The target is an NADPH-dependent FMN reductase, an enzyme that reduces flavin mononucleotide.

Target sequence: MAHVLSISGSPSATSRTTALLRHLDARLTAHGHRVTPLEVRSLPAEALLGADPRHPAIAAAAELFETADGIVVGTPVYKAAYSGLLKSLLDLLPQYALAGKVVLPLATGGTAAHVLAIDYALRPVLTSMGAAQVTPGWFTLDREITVREDGTVAIAEQTADALAQVTDQFSVALGARAVLSTTSA

Starting design, a 64-residue minibinder with three helices: GGPEDEALEEAIRQYLLAKARELLAALQRQEAAGDGDARMRIINKEMLIRLLEAGEVDVMAYLD

Structure prediction before any mutation:
């Protein structure tokens, strides 16, 4: 069992990004991982804007990063990049907050024009924070995600297959990390 | 609408193509050097390039 922190950078209460993450969290749970969700929008705005890493809400979030083996980062694409809300939390974490972590980057948006946001915007930030491995991610078009009334999602078949594949690659990477940590080579 | 929007649209399309092709070439070198993680990133960029070349991307939405 690996501990996974699953982070949504969406500012919206009715986010397709967040719904997609919850769907993938269930897949990771079925693989035997313990998944802790975190919506950045749930953190106090004063805590994020005050830029004080010792604020209790920020310190609690930082502890979730510290204890996790893997991080899933999901964000809507705004202005060709991750959300400012996501970045406001990341900026308050320790410089190498992702050291030793396996990270899965995910993004959603209204146009395929934003496919590049993971590689050109998000991945450099995650790498600079010391991520041991940033696995392949996936950009999903908003129209490929339908949120049902019960909160579950329907995803276009080819996109669902790609998302399953990148999520399973992340799960495999977590397993490989755990073996190295316990076997001391 | 109009000629100015068409020029901006084409400029964005060409920018996105250039960036996608640049990244694809780098990823292909990484895969050839043994980085197995590159494969899914390559597929994603090939998909984007095909859609851009086919005119199937709303490139003006890139500005959102």
């Amino acid at each position: 069992m690996a501990h996974v922190l699953s982070i949504s950078g969406s500012p919206s209460a009715t986010s397709r990004t967040t719904a997609l993450l919850r769907h993938l969290d269930a897949r990771l749970t079925a693989h035997g991982h313990r998944v802790t969700p975190l919506e950045v929008r749930s953190l106090p705005a004063e805590a994020l804007l005050g830029a004080d890493p010792r604020h209790p809400a920020i310190a609690a979030a930082a502890e979730l990063f510290e204890t996790a083996d893997g991080i899933v980062v999901g964000t809507p694409v705004y202005k060709a990049a991750y959300s400012g809300l996501l970045k406001s939390l990341l900026d308050l974490l320790p410089q190498y907050a992702l050291a030793g972590k396996v990270v899965l980057p995910l993004a959603t948006g209204g146009t395929a024009a934003h496919v590049l946001a993971i590689d050109y915007a998000l991945r450099p930030v995650l790498t600079s924070m010391g991520a041991a491995q940033v696995t392949p991610g996936w950009f999903t078009l908003d129209r490929e995600i339908t949120v049902r009334e019960d909160g579950t999602v329907a995803i276009a078949e080819q996109t669902a297959d790609a998302l399953a594949q990148v999520t399973d690659q992340f799960s495999v990477a977590l397993g490989a990390r755990a073996v190295l940590s316990t076997t001391s080579a | 609408g109009g000629p100015e929007d068409e020029a901006l649209e084409e400029a964005i399309r060409q920018y996105l193509l250039a960036k996608a092709r640049e990244l694809l070439a780098a990823l292909q070198r990484q895969e050839a050097a043994g980085d197995g993680d590159a494969r899914m990133r390559i597929i994603n960029k090939e998909m984007l390039i095909r859609l851009l070349e086919a005119g199937e991307v709303d490139v003006m939405a890139y500005l959102d």

The site spans a helical stretch of the target from A112 to R123, the nearby loop residues K79, A80, T111, Q133 and P136, a strand bearing W138, and another helix around Q165. Every residue discussed with a number above 64 belongs to the target, and the rest belong to the binder. All structures and effects on binding are computed, and none has been tested by experiment. Each mutant is built on and compared with the best design so far, called the reference.

Q: How does L23→K/N44→R/L63→A compare with the starting design?

A: It is expected to be a much weaker binder, and no reliable complex emerges. In the reference, L23 lies against D119 and Y120, N44 rests on W138, and L63 only grazes K79. Putting positive charges at two close-fitting positions may be the problem, but the replacements cannot be judged separately.

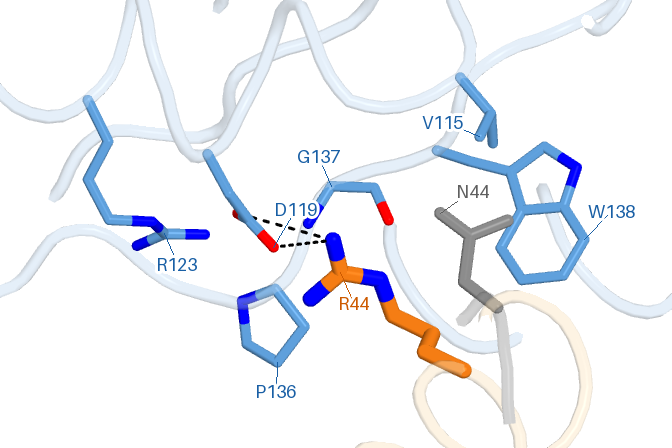
N44→R near target V115, D119, R123 and W138, with the old side chain gray, the new one orange and target residues blue. In every panel, a dashed line is a polar contact in that particular model; a bond that most other predictions lack is treated as absent in the text.

Q: What does N44→I/V59→M do?

A: Predicted affinity is essentially unchanged, so the reference stays. I44 rests on W138 as asparagine did, and M59, like valine, just brushes A113. Elsewhere, M40 loses A162 and D64 loses its backbone hydrogen bond with K79. The greasier side chains find no new partners.

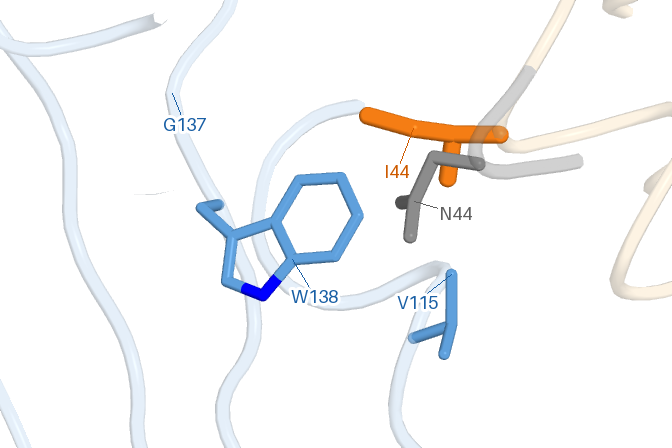
N44→I beside target V115, G137 and W138.

Q: How does K19→L/L23→I/L63→V fare?

A: It scores far below the reference, without a dependable binding pose. K19 and L23 in helix 1 both lie against Y120, and K19 also makes a backbone hydrogen bond with it. Shortening one side chain and moving the branch point of the other may spoil that fit.

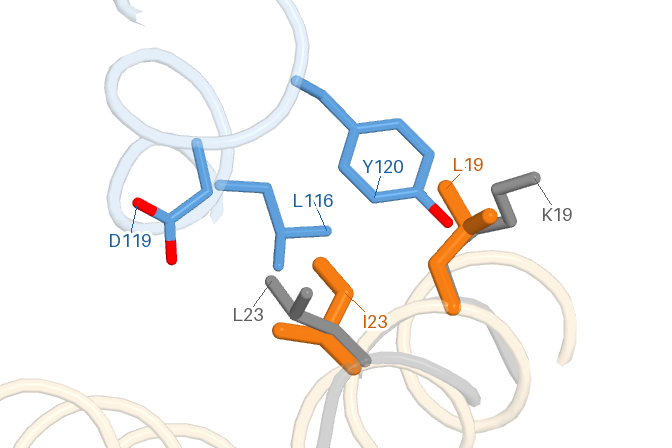
L23→I and K19→L with target L116, D119 and Y120.

Q: What is the effect of R41→M/L51→I?

A: The pair is expected to hurt. M41 keeps arginine's contacts with R123 and P136 but cannot form its salt bridge with D119. Position 51 still only skims A112, and D58 loses its backbone hydrogen bond to T111. The salt bridge plausibly outweighs any repulsion between R41 and R123.

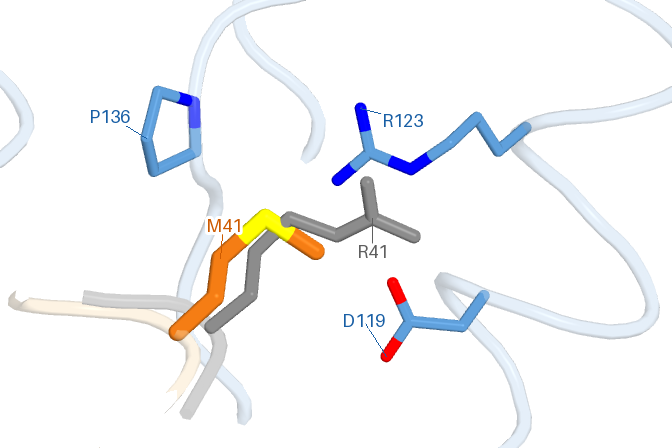
R41→M among target D119, R123 and P136.

Q: Where does A20→D/Y62→K/D64→T stand?

A: Its predicted affinity is far lower, and its placement is uncertain. A20 sits against L116, where aspartate would press a charge onto a nonpolar side chain. Lysine at 62 removes the ring that covers A80, A113 and H114. Either could be costly, while D64 binds K79 through backbone atoms that threonine retains.

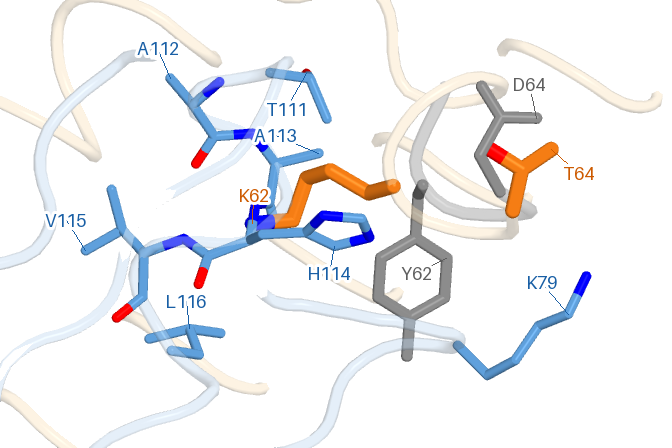
Y62→K and D64→T laid onto the reference pose, near target K79, T111, A113 and H114.

Q: What happens with M47→L/L48→K?

A: This mutant is computed to be strongly unfavorable and yields no convincing complex. M47 has no consistent partner, whereas L48 in helix 2 nestles against V115 and L116. A charged lysine on that hydrophobic patch is the likelier cause.

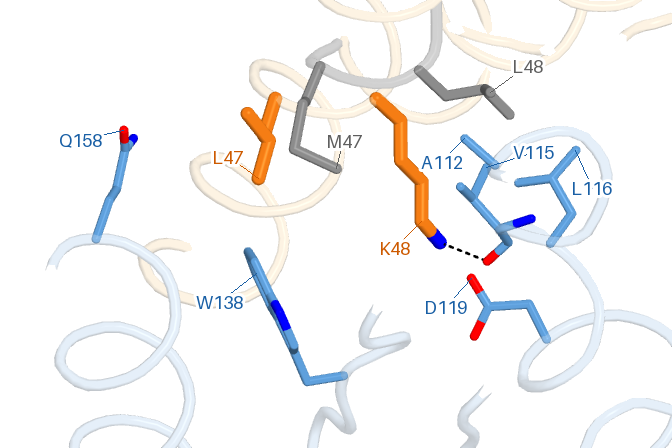
L48→K and M47→L with target A112, V115, L116 and W138.

Q: How does L16→P/N44→L compare?

A: A much weaker binder is expected, with no trustworthy pose. L16 touches A113 from helix 1, and proline, lacking a backbone NH, tends to break helices. That is a more obvious liability than leucine beside W138, although neither replacement is tried alone.

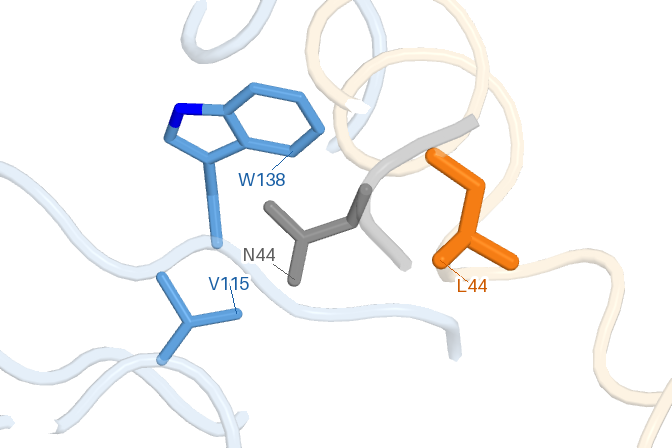
N44→L laid onto the reference pose, beside target V115 and W138.

Q: What comes of A61→G/D64→N?

A: It scores above the reference and takes its place. Position 61 in helix 3 gives up its contact with T111 and makes a backbone hydrogen bond to H114, while Y62 loses its own. N64 keeps the backbone pairing with K79. Glycine may let the chain settle differently, or removing the aspartate's charge may help. Both replacements are carried forward.

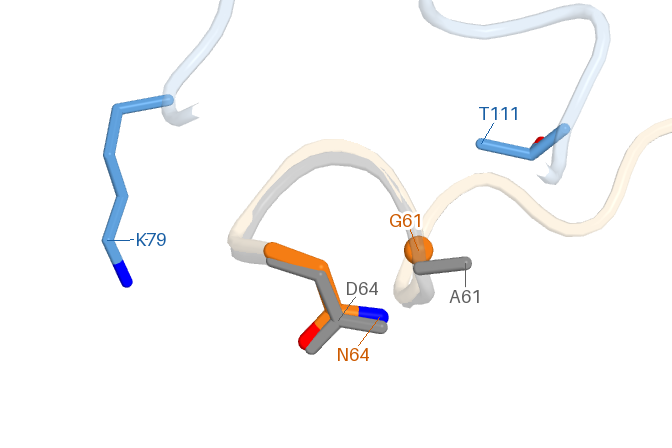
D64→N and A61→G near target K79 and T111.

Q: How does R41→N/L48→Q/Y62→V do against the new reference?

A: Predicted affinity is much lower, and the model cannot place the binder with confidence. Asparagine cannot form the D119 salt bridge, glutamine brings a polar amide to A112, V115 and L116, and valine offers A80 and A113 less surface than tyrosine. Any of these could contribute.

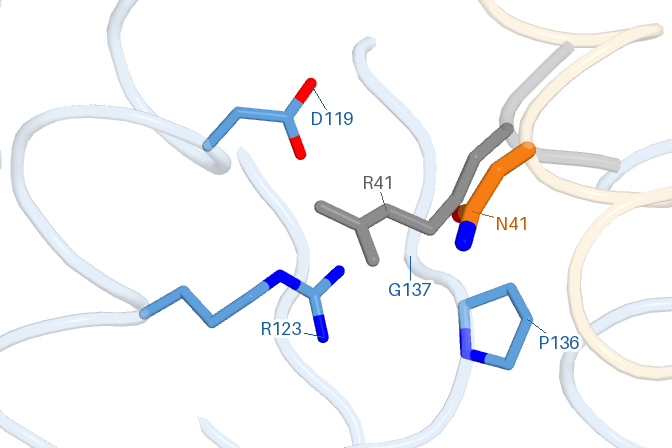
R41→N with target D119, R123 and P136.

Q: What does R41→H/V57→L do?

A: It scores far below the reference. H41 touches only P136, losing D119 and R123, while L57 keeps valine's contacts with A112 and A113. The surroundings shift: I43 reaches W138, N44 reaches V115, and L48 leaves A112. D58 loses its hydrogen bond to T111, and the one to H114 passes from G61 back to Y62. The missing salt bridge probably matters, but may not explain so large a drop.

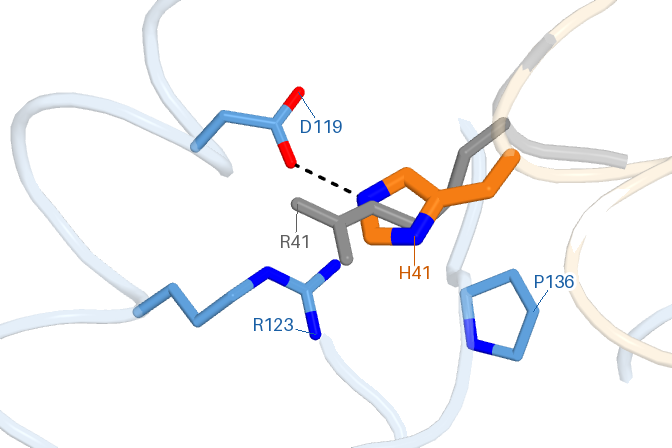
R41→H facing target D119, R123 and P136.

Q: What is the outlook for R41→I/M47→F/L48→I?

A: The combination is expected to hurt badly, and no credible complex forms in the model. Isoleucine at 41 cannot pair with D119. At 48 it stays hydrophobic, but its different branching may fit A112, V115 and L116 poorly. F47 adds bulk where methionine had no regular contact.

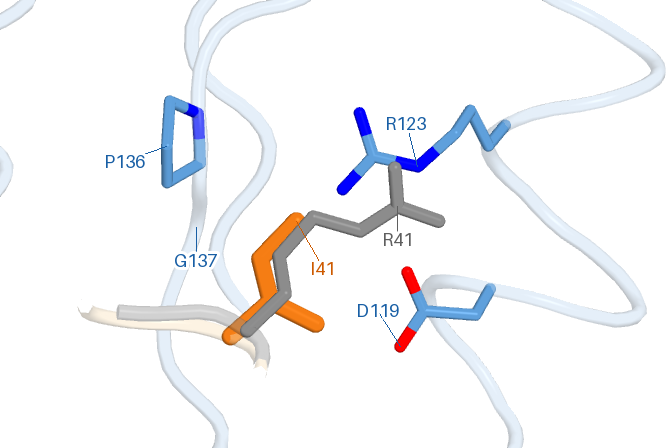
R41→I next to target D119, R123 and P136.

Q: How does D37→L/M40→Q/N64→F fare?

A: It is computed to be unfavorable. L37 still touches P136, and F64 preserves the backbone pairing with K79. Q40 touches P136 and hydrogen-bonds to Q165, but gives up methionine's packing against W138, A162, Q165 and V166. E22 also gains a hydrogen bond to Y120. The new polar contacts apparently do not repay the lost packing.

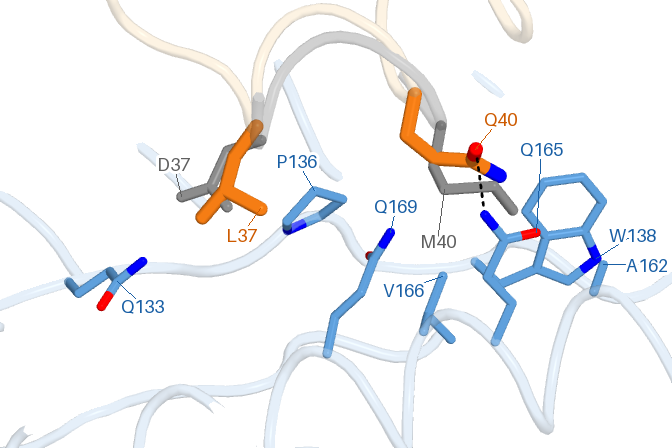
M40→Q and D37→L with target P136, W138, A162, Q165 and V166.

Q: What follows from D37→E/R41→A?

A: The mutant is expected to be a weaker binder. E37 trades contact with P136 for a hydrogen bond to Q133. A41 loses D119 and R123 and scarcely reaches P136, which again suggests that arginine's charge and length are useful here.

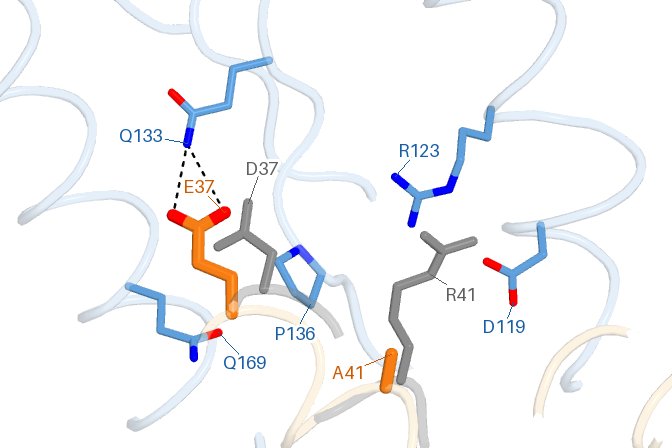
D37→E and R41→A near target D119, R123, Q133 and P136.

Q: Where does L23→V/L48→Q/D58→E land?

A: It scores far below the reference, with its pose unresolved. Valine has less reach toward D119 and Y120, and glutamine again makes position 48 polar against a hydrophobic patch. D58 contacts T111 through a backbone hydrogen bond, so its conservative replacement is the least obvious suspect.

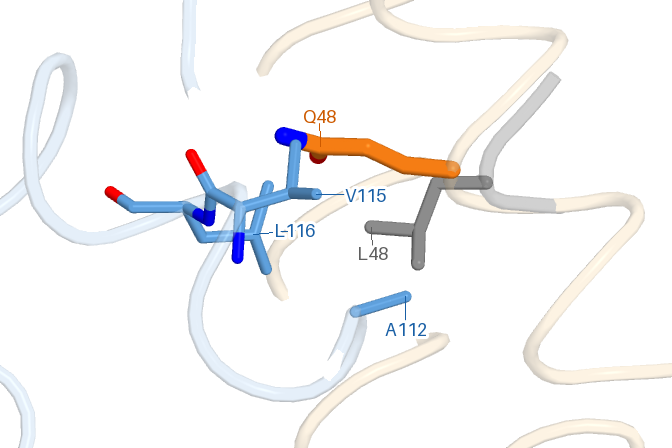
L48→Q laid onto the reference pose, by target A112, V115 and L116.

Q: What is the effect of I42→R/N44→Q/L51→M?

A: Predicted affinity is higher, and this mutant becomes the reference with all three replacements. Where N44 touched only W138, the longer Q44 also reaches V115 and F139 and hydrogen-bonds to the F139 backbone. M51 gains contact with A112, while position 42 still has no regular partner. Added reach at 44 and 51 is a plausible explanation, though their shares are unknown.

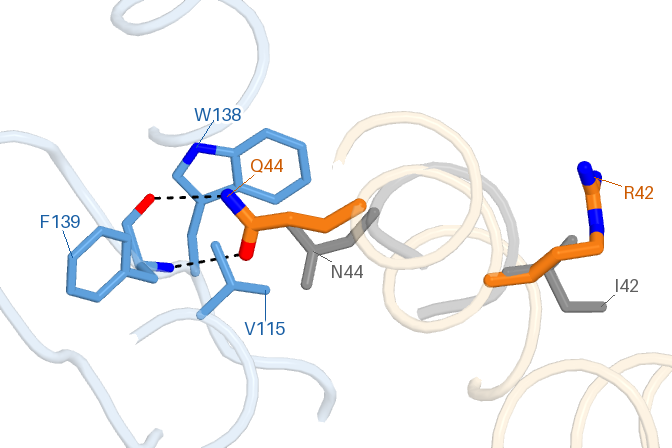
N44→Q and I42→R, shown with target V115, W138 and F139.

Q: How does E22→G/R41→F compare with this reference?

A: It is expected to hurt. F41 lies against R123, T135 and P136 but has no salt bridge, and G22 loses a faint contact with Y120. M40 gains Q169, I43 gains W138 and Y62 regains its hydrogen bond to H114, while D37 leaves Q133 and P136 and Q44 leaves V115. A ring seems a poor substitute for the charge, though glycine may also loosen helix 1.

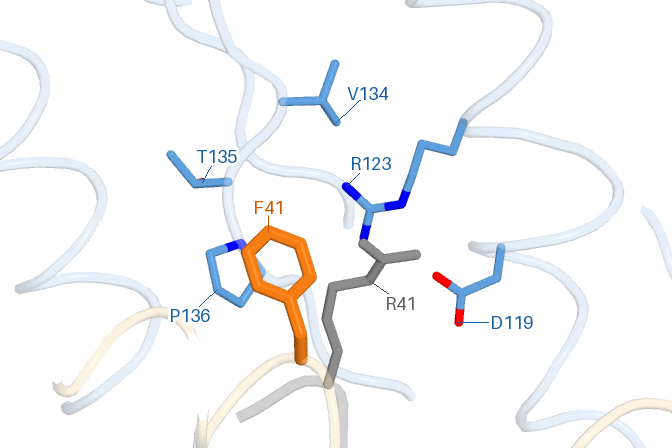
R41→F with target D119, R123, T135 and P136.

Q: What happens with L23→N/D58→L/N64→Y?

A: It is computed to be highly unfavorable, with no well-defined complex. Asparagine puts a short polar group where L23 meets D119 and Y120. D58 and N64 make backbone hydrogen bonds with T111, K79 and H114, which the larger side chains could disturb. Every mutant altering L23 fares very poorly in the predictions, though always alongside other replacements.

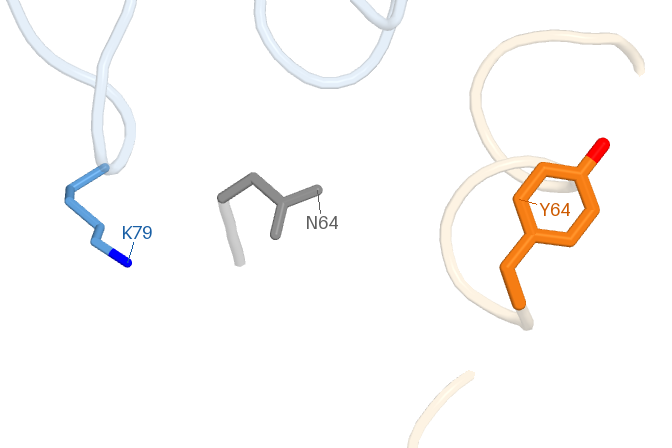
N64→Y laid onto the reference pose, beside target K79.

The best design carries I42→R/N44→Q/L51→M/A61→G/D64→N. It scores far above the starting design, and its interface is predicted with confidence.

Final sequence: GGPEDEALEEAIRQYLLAKARELLAALQRQEAAGDGDARMRRIQKEMLIRMLEAGEVDVMGYLN

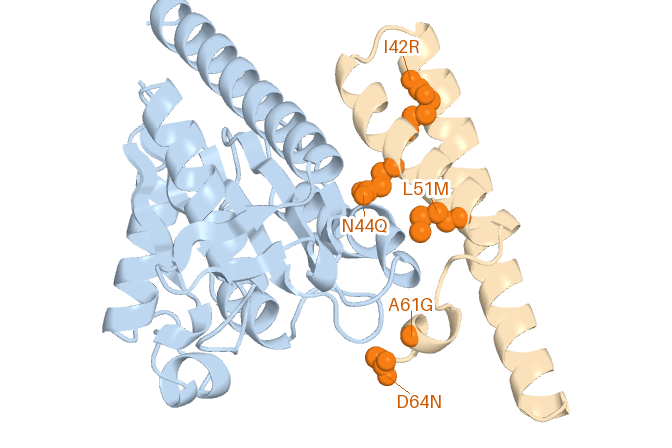
The final complex, with the target pale blue, the binder pale orange and side chains that differ from the start as orange spheres.

The predictions favor a hydrophobic center on the target's A112, A113, V115 and L116, supplied by binder L16, A20, L48, M51, V57 and Y62. Around it, they favor K19 and L23 against Y120, methionine at 40 against W138 and V166, and positive charges at 41 and 45 to pair with D119. At 44, the favored design has a glutamine long enough to hydrogen-bond to the F139 backbone. Its tail, including G61 and N64, holds T111, H114 and K79 through backbone hydrogen bonds.

The predictions argue against removing R41, reshaping L23 or L48, placing polar or charged groups at 20, 40 or 48, losing the ring at 62, and putting proline in helix 1. Since every mutant combines replacements, these preferences are inferences, firmest where the same pattern recurs.